Engineer: An arginine stands on one strand of our target, two places along from a leucine. The target is a type VII secretion system EssD-like domain-containing protein from Eubacteriales, and the binder is a nanobody, numbered sequentially along its chain.

Target: MITGTRYFNVEGMLPFENQVAEYIKRQKSNENRHVLYRVTPIYEGENLLASGVQMEAFSVEDKGEEICFNVYVYNVQPGVVINYATGESSLAQ

Starting nanobody: EVQLVESGGGLVQAGGSLRLSCVASGITISDDGMAWYRQPPGNERDWVATIYEDSTYYADSVKGRFTVSRDNAKNTLYLQMNSLEPEDTATYYCWDAWAHIWGQGTLVTVSS

Co-folded model of the target and the binder:
């Protein structure tokens, strides 16, 4: 579990998480859909907070036709300056 | 250059066994989600088996007969195929989901 802003979680990652969830939810009763799914936090140097995450997914049975993404989601909050080395934040002026 | 090269295909009688290999170069496959697909003559490429970390998953048509495995020291993915049936005739492809590459395929022909 990685520390991140509300914007990062709700506006950044959630749409991709929902894309995978809806694909699985829409499977028929005679299907058993599989999605390869990996989320990798990315830290600069020895920073305490991740700069963002790489989110990767691939729908197995249709060879990636419905789900195939490799995106980088930034750990940011609009209007806030974040010090990723320490975890401190302040309002942007 | 990143490559996946399949081998081990050939002609085999029904009920026989084959072991396919997929040797990776230019990448390390030890943590990758990897899969085998097959393309029967005149048909689309269908999923066969997947390995991800320590877990394996199989299409219903091959469960109990096929086993996917990985040898990290040899950077090689395997597909052990037992109790082969004529319906298993296809070109078999190796896929690395994270590198987004396919191998060139190896032909398996199962005769009655």
């Amino acid at each position: 579990m990685i520390t991140g802003t509300r914007y990062f979680n709700v506006e950044g990652m959630l749409p991709f998480e929902n894309q995978v969830a809806e694909y699985i939810k829409r499977q028929k009763s005679n299907e058993n859909r599989h999605v390869l799914y990996r989320v990798t936090p990315i830290y600069e140097g020895e920073n305490l907070l991740a700069s963002g995450v790489q989110m990767e997914a691939f729908s197995v049975e249709d060879k990636g036709e419905e789900i195939c993404f490799n995106v980088y989601v930034y750990n940011v909050q609009p209007g806030v300056v974040i010090n990723y080395a320490t975890g401190e934040s302040s309002l942007a002026q | 250059e990143v490559q996946l090269v399949e081998s081990g295909g050939g002609l085999v009688q029904a009920g026989g066994s084959l072991r396919l290999s997929c040797v990776a170069s230019g990448i390390t496959i030890s943590d990758d989600g990897m899969a085998w697909y097959r393309q029967p003559p005149g048909n689309e490429r269908d999923w066969v088996a997947t390995i991800y970390e320590d877990s394996t998953y199989y299409a219903d048509s091959v469960k109990g007969r096929f086993t996917v495995s990985r040898d990290n020291a040899k950077n090689t993915l395997y597909l052990q195929m037992n109790s082969l049936e004529p319906e298993d005739t296809a070109t078999y492809y190796c896929w690395d989901a994270w590198a987004h590459i396919w191998g060139q395929g190896t032909l398996v022909t199962v005769s009655s």

Analyst: Every structure and binding effect here is computed, not measured. The starting nanobody has no reliable pose on the target. Each mutant is compared with the parent sequence, the best design so far.

Engineer: Give me a call on p.Asp32Asn in CDR1 with p.Glu53Asp and p.Tyr57Phe in CDR2: keep, cut, or indifferent?

Analyst: Cut; predicted binding worsens. Neither design docks convincingly, so contacts cannot explain it.

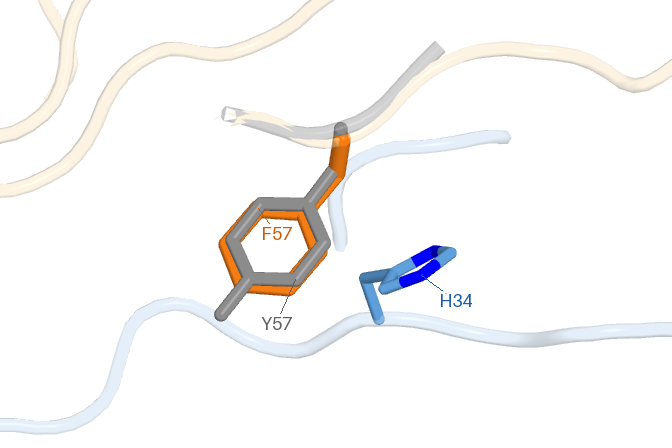
p.Tyr57Phe near target His34, with the old side chain gray, the new one orange and the target blue. Dashes in these pictures mark polar contacts in a single prediction; a bond that most other predictions lack is treated as absent in the text.

Engineer: Does the mutant with p.Ser55Arg and p.Tyr57Phe in CDR2 and p.His100Ala in CDR3 retain less affinity than the parent sequence?

Analyst: Yes, it is predicted to retain less, again with no dependable pose to interpret.

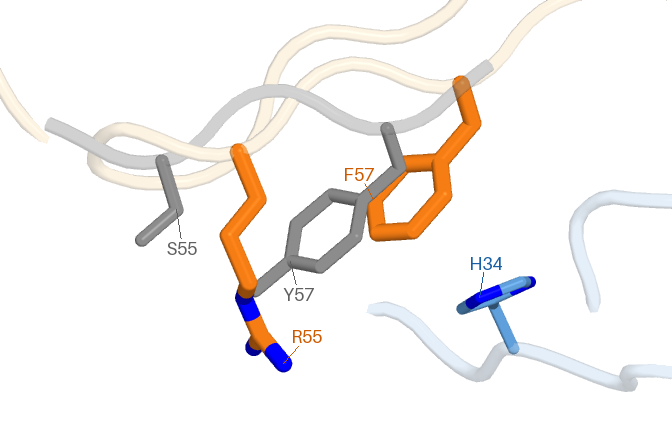
p.Tyr57Phe and p.Ser55Arg with target His34.

Engineer: Is the mutant with p.Asp31Gly and p.Asp32Glu in CDR1 and p.Tyr52Gln in CDR2 worse at binding?

Analyst: No, it's predicted to be far better, and becomes the parent sequence. A defined pose appears, in which target Arg38 forms a hydrogen bond with the Gly31 backbone and a salt bridge with Glu32. Gln52 rests against target Leu36 and hydrogen-bonds to the backbone of target Tyr37. The replacements arrive together, so none takes sole credit.

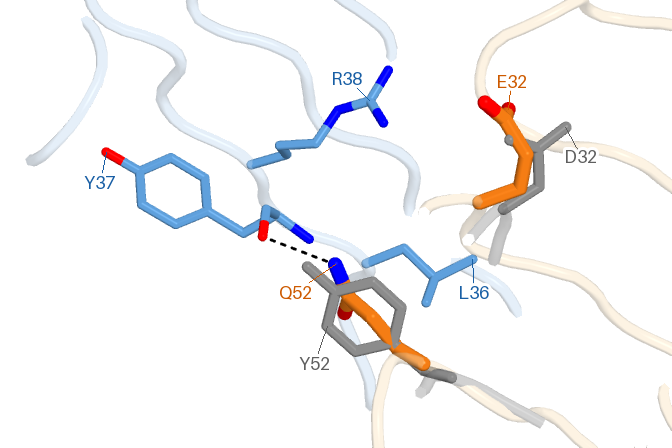
p.Tyr52Gln and p.Asp32Glu with target Leu36, Tyr37 and Arg38.

Engineer: Your call on p.Trp98Tyr in CDR3?

Analyst: Cut; modelled binding worsens. Tryptophan covers target Leu36, Tyr37, Arg38, Glu56 and Ala57. Tyrosine loses the packing against Tyr37 and Ala57, although it hydrogen-bonds to that Tyr37's backbone and binder Ala97 gains contact with Leu36. The bond may not repay the cost of burying a hydroxyl.

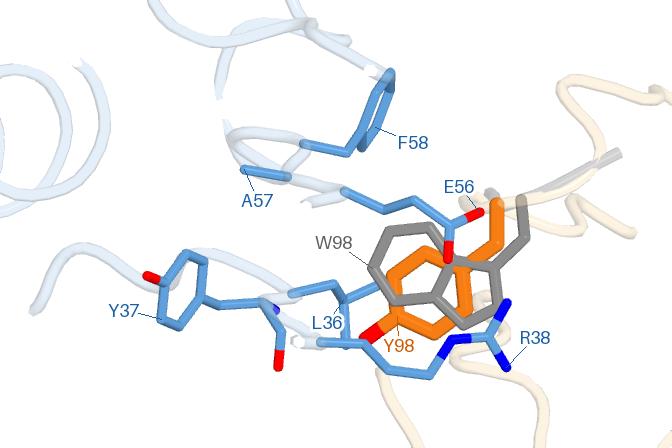
p.Trp98Tyr with target Leu36 to Arg38 and Glu56 to Phe58.

Engineer: Does p.Ala97Trp, next door, retain less affinity?

Analyst: Yes, far less is predicted. Alanine sits against target Phe58, whereas tryptophan leaves no credible pose, suggesting too little room for its rings.

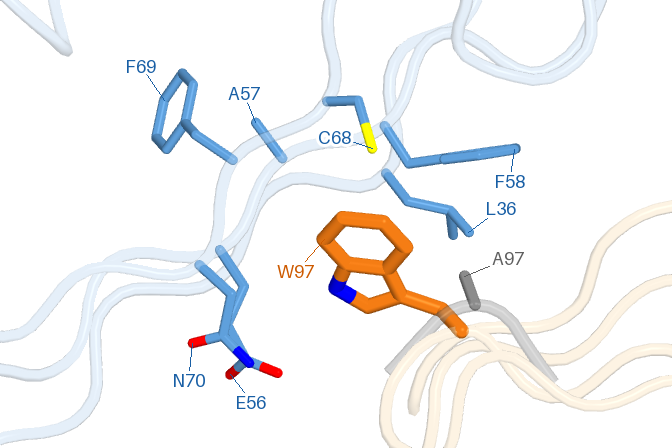
p.Ala97Trp among target residues including Leu36, Phe58 and Cys68.

Engineer: Is the mutant combining p.Tyr57Asn, p.Ala97Val and p.Trp98Thr worse at binding?

Analyst: Yes, far worse in the prediction. Position 57 still touches target His34, Val97 adds target Leu36 to its Phe58 contact, and binder Thr50 reaches target Val60. Thr98 trades broad aromatic coverage for hydrogen bonds to target Arg38 and Glu56. That trade is a plausible cause, but it isn't isolated.

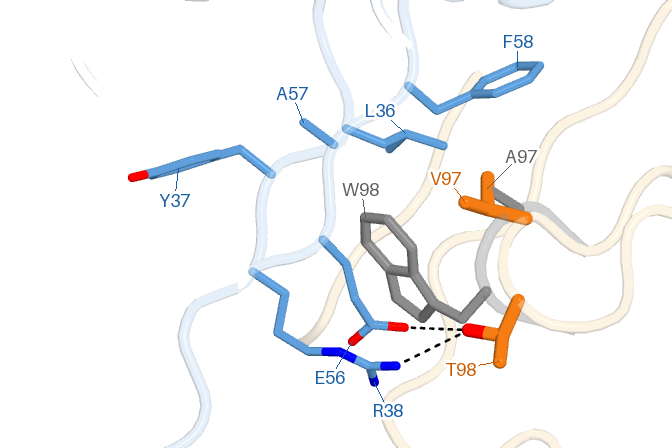
p.Trp98Thr and p.Ala97Val with target Leu36, Arg38, Glu56 and Phe58.

Engineer: Keep, cut, or indifferent on p.Thr50Arg in CDR2?

Analyst: Cut; predicted binding falls sharply. Threonine lies against target Leu36, and with arginine the pose becomes uncertain. A long, charged side chain probably fits poorly beside that hydrophobic residue.

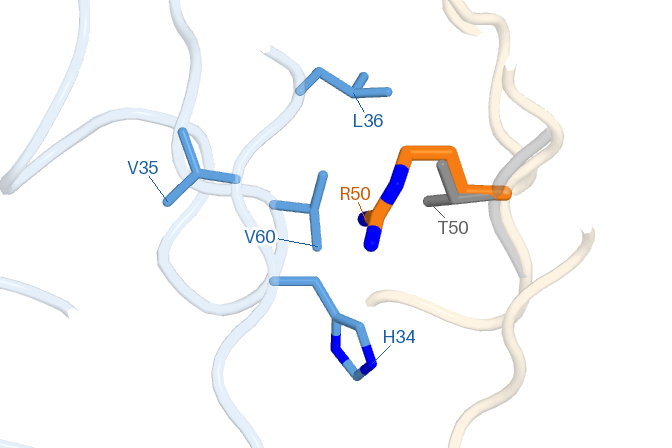
p.Thr50Arg laid onto the parent's pose, with target His34, Leu36 and Val60.

Engineer: Does p.Gly33Val in CDR1 retain less affinity?

Analyst: Yes, much less is expected. Glycine only grazes target Leu36, yet the valine mutant has no reliable placement. The loop may need glycine's small size or its backbone freedom.

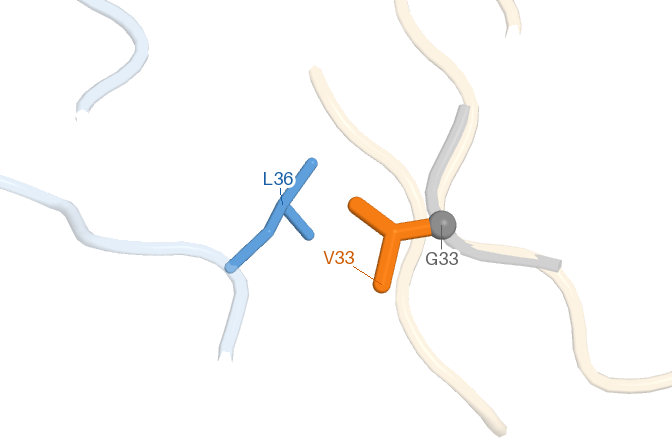
p.Gly33Val laid onto the parent's pose, beside target Leu36.

Engineer: Is p.Trp98Gly worse at binding than the parent sequence?

Analyst: Yes, it's computed to be far worse. The rings that span two target strands disappear, and so does the defined pose, suggesting that this position anchors the interface.

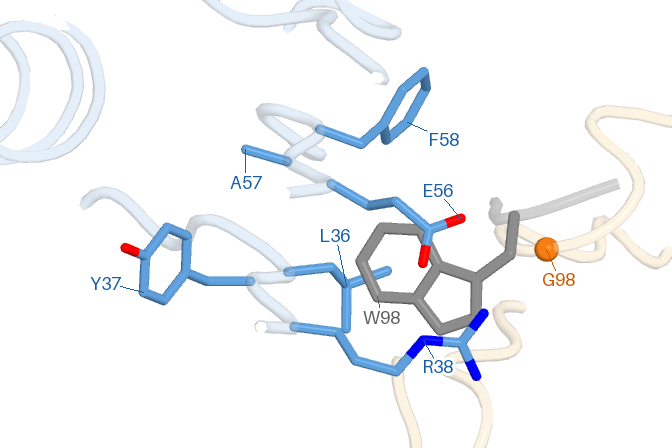
p.Trp98Gly laid onto the parent's pose, with target Leu36 to Arg38 and Glu56 to Phe58.

Engineer: Give me a call on p.Tyr57Leu.

Analyst: Cut; predicted binding weakens. Leucine touches target His34 as tyrosine does, and binder Trp102 gains contact with target Lys63, so the contacts don't explain the loss.

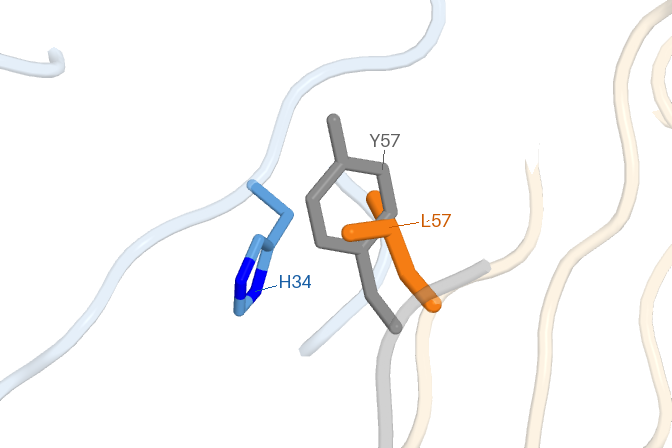
p.Tyr57Leu beside target His34.

Engineer: Does p.Gln52His retain less affinity?

Analyst: Yes, less in the prediction. Histidine keeps the contact with target Leu36 but loses the hydrogen bond to the target's Tyr37 backbone. Glutamine's flexible amide probably reaches where the ring cannot.

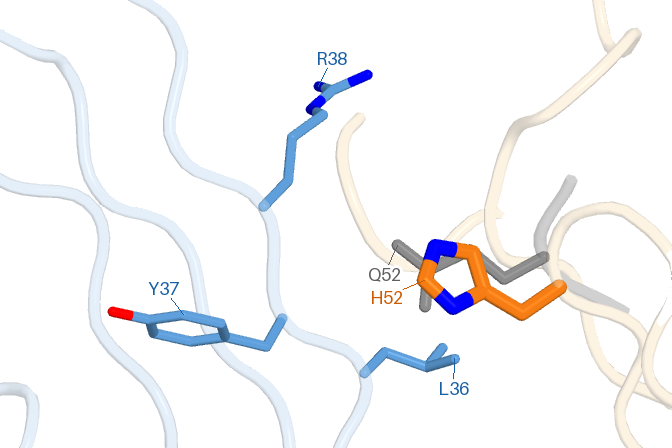
p.Gln52His with target Leu36, Tyr37 and Arg38.

Engineer: Is the mutant with p.Gly31Pro, p.Tyr57Glu and, in CDR3, p.Trp95Arg worse at binding?

Analyst: Yes, worse as modelled. Pro31 loses glycine's backbone bond to target Arg38. Positions 57 and 95 still meet target His34 and Phe58 respectively, and binder Trp102 picks up target Lys63. The lost bond may matter, but so may either new charge.

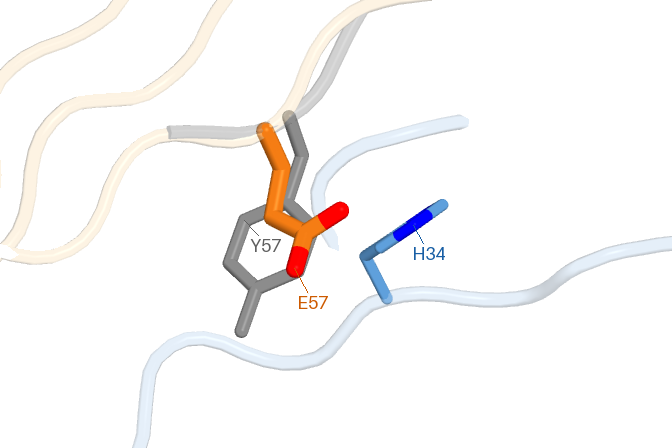
p.Tyr57Glu beside target His34.

Engineer: Keep, cut, or indifferent on p.Glu32Tyr, p.Thr50Val and p.Gln52Tyr together?

Analyst: Cut; expected binding is far weaker, with no trustworthy pose. This removes the charge that pairs with target Arg38 and the amide that bonds to target Tyr37, and alters a contact with target Leu36. Their shares can't be separated here.

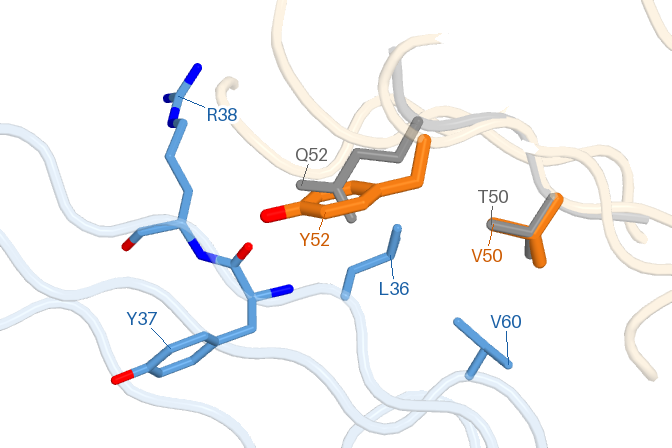
p.Gln52Tyr and p.Thr50Val laid onto the parent's pose, with target Leu36 to Arg38 and Val60.

Engineer: Does p.Trp98Phe retain less affinity?

Analyst: No, it's predicted to hold more, and joins the parent sequence. Phenylalanine gives up target Ala57 but still covers Leu36, Tyr37, Arg38 and Glu56, while binder Ala97 gains contact with Leu36. The tyrosine mutant gains that contact too, so the likelier advantage is a compact ring with no hydroxyl to accommodate.

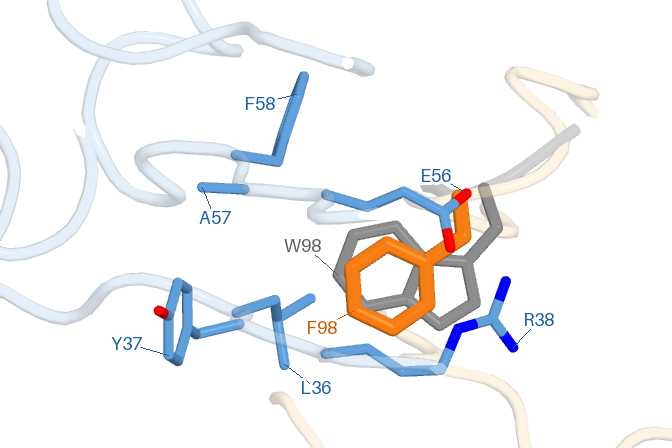
p.Trp98Phe with target Leu36 to Arg38 and Glu56 to Phe58.

Engineer: Is p.Gln52Tyr alone worse at binding?

Analyst: Yes, far worse by prediction. Glutamine engages target Leu36 and the Tyr37 backbone, and restoring the starting tyrosine is enough to unsettle the whole pose. Together with the histidine result, that suggests this spot needs a slender hydrogen-bonding side chain.

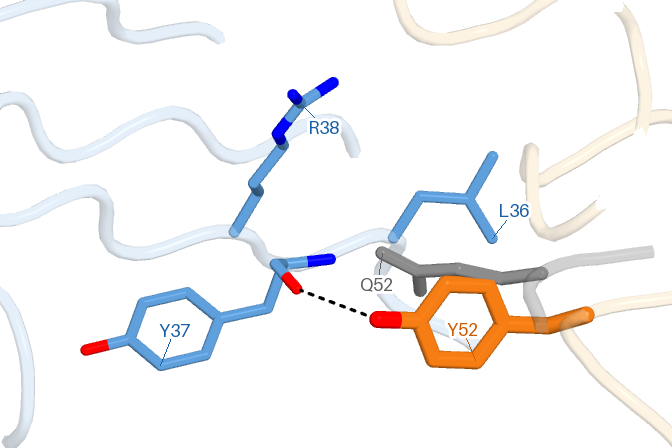
p.Gln52Tyr with target Leu36, Tyr37 and Arg38.

Engineer: Your call on p.Tyr57Asn alone?

Analyst: Keep; predicted binding improves, so it enters the parent sequence. Asparagine preserves the contact with target His34 and adds a hydrogen bond to it, while binder Thr50 reaches target Val60. Tyrosine, leucine and glutamate show no such bond, which may explain the gain. In the earlier triple mutant, the replacements at 97 and 98 probably mask this benefit.

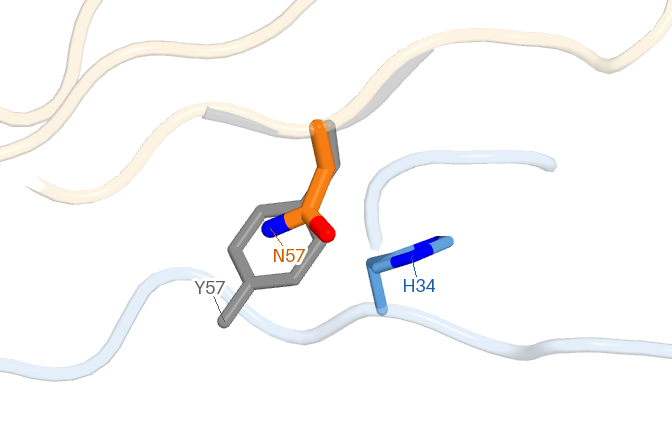
p.Tyr57Asn beside target His34.

Engineer: Does the mutant with p.Gly31Glu, p.Gln52His and p.Trp95Ser retain less affinity?

Analyst: Yes, far less is predicted, and it no longer docks convincingly. The replaced residues engage target Arg38, Leu36, Tyr37 and Phe58. Histidine at 52 is unfavorable alone but keeps a pose, so the other replacements probably add to the damage.

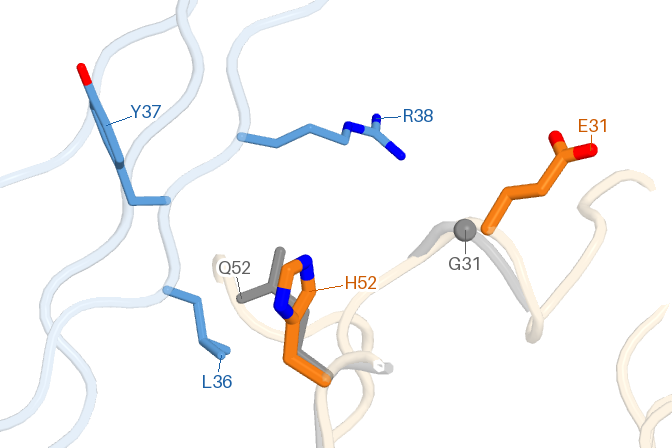
p.Gln52His and p.Gly31Glu laid onto the parent's pose, with target Leu36 to Arg38.

Engineer: Which design comes out best overall?

Analyst: The one carrying p.Asp31Gly, p.Asp32Glu, p.Tyr52Gln, p.Tyr57Asn and p.Trp98Phe. It is predicted to bind far better than the start, with moderate confidence in its interface.

Final nanobody: EVQLVESGGGLVQAGGSLRLSCVASGITISGEGMAWYRQPPGNERDWVATIQEDSTNYADSVKGRFTVSRDNAKNTLYLQMNSLEPEDTATYYCWDAFAHIWGQGTLVTVSS

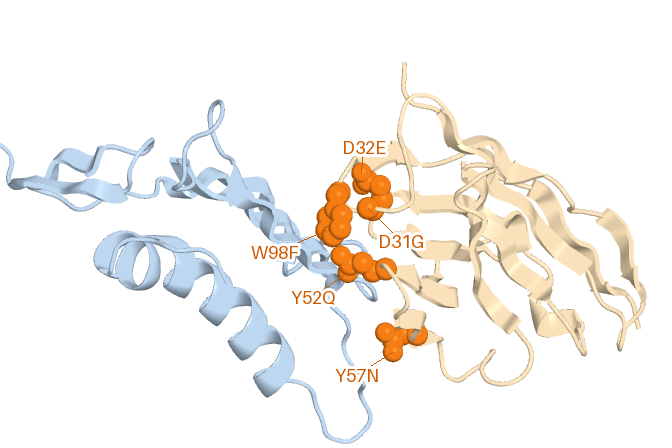
The final complex, with the target pale blue, the binder pale orange and side chains that differ from the start as orange spheres.

Engineer: So what does this target want from a binder?

Analyst: The predictions favor close packing around target Leu36 and Phe58, bordered by well-placed polar groups. On the binder, that means an aromatic ring at 98, preferably phenylalanine, glutamine at 52 to reach the target's Tyr37 backbone, and asparagine at 57 for target His34. Gly31 and Glu32 offer target Arg38 a backbone hydrogen bond and a negative charge, and Trp95 meets target Phe58, though none of these three is varied alone. The binder's framework residues Tyr37, Arg45 and Trp47 contact the target loop holding Val60, Glu61 and Lys63, but their preferences are untested.

The predictions also favor keeping binder Gly33, Thr50 and Ala97 small, and avoiding rings at 52, leucine at 57, and either tyrosine or the loss of the ring at 98.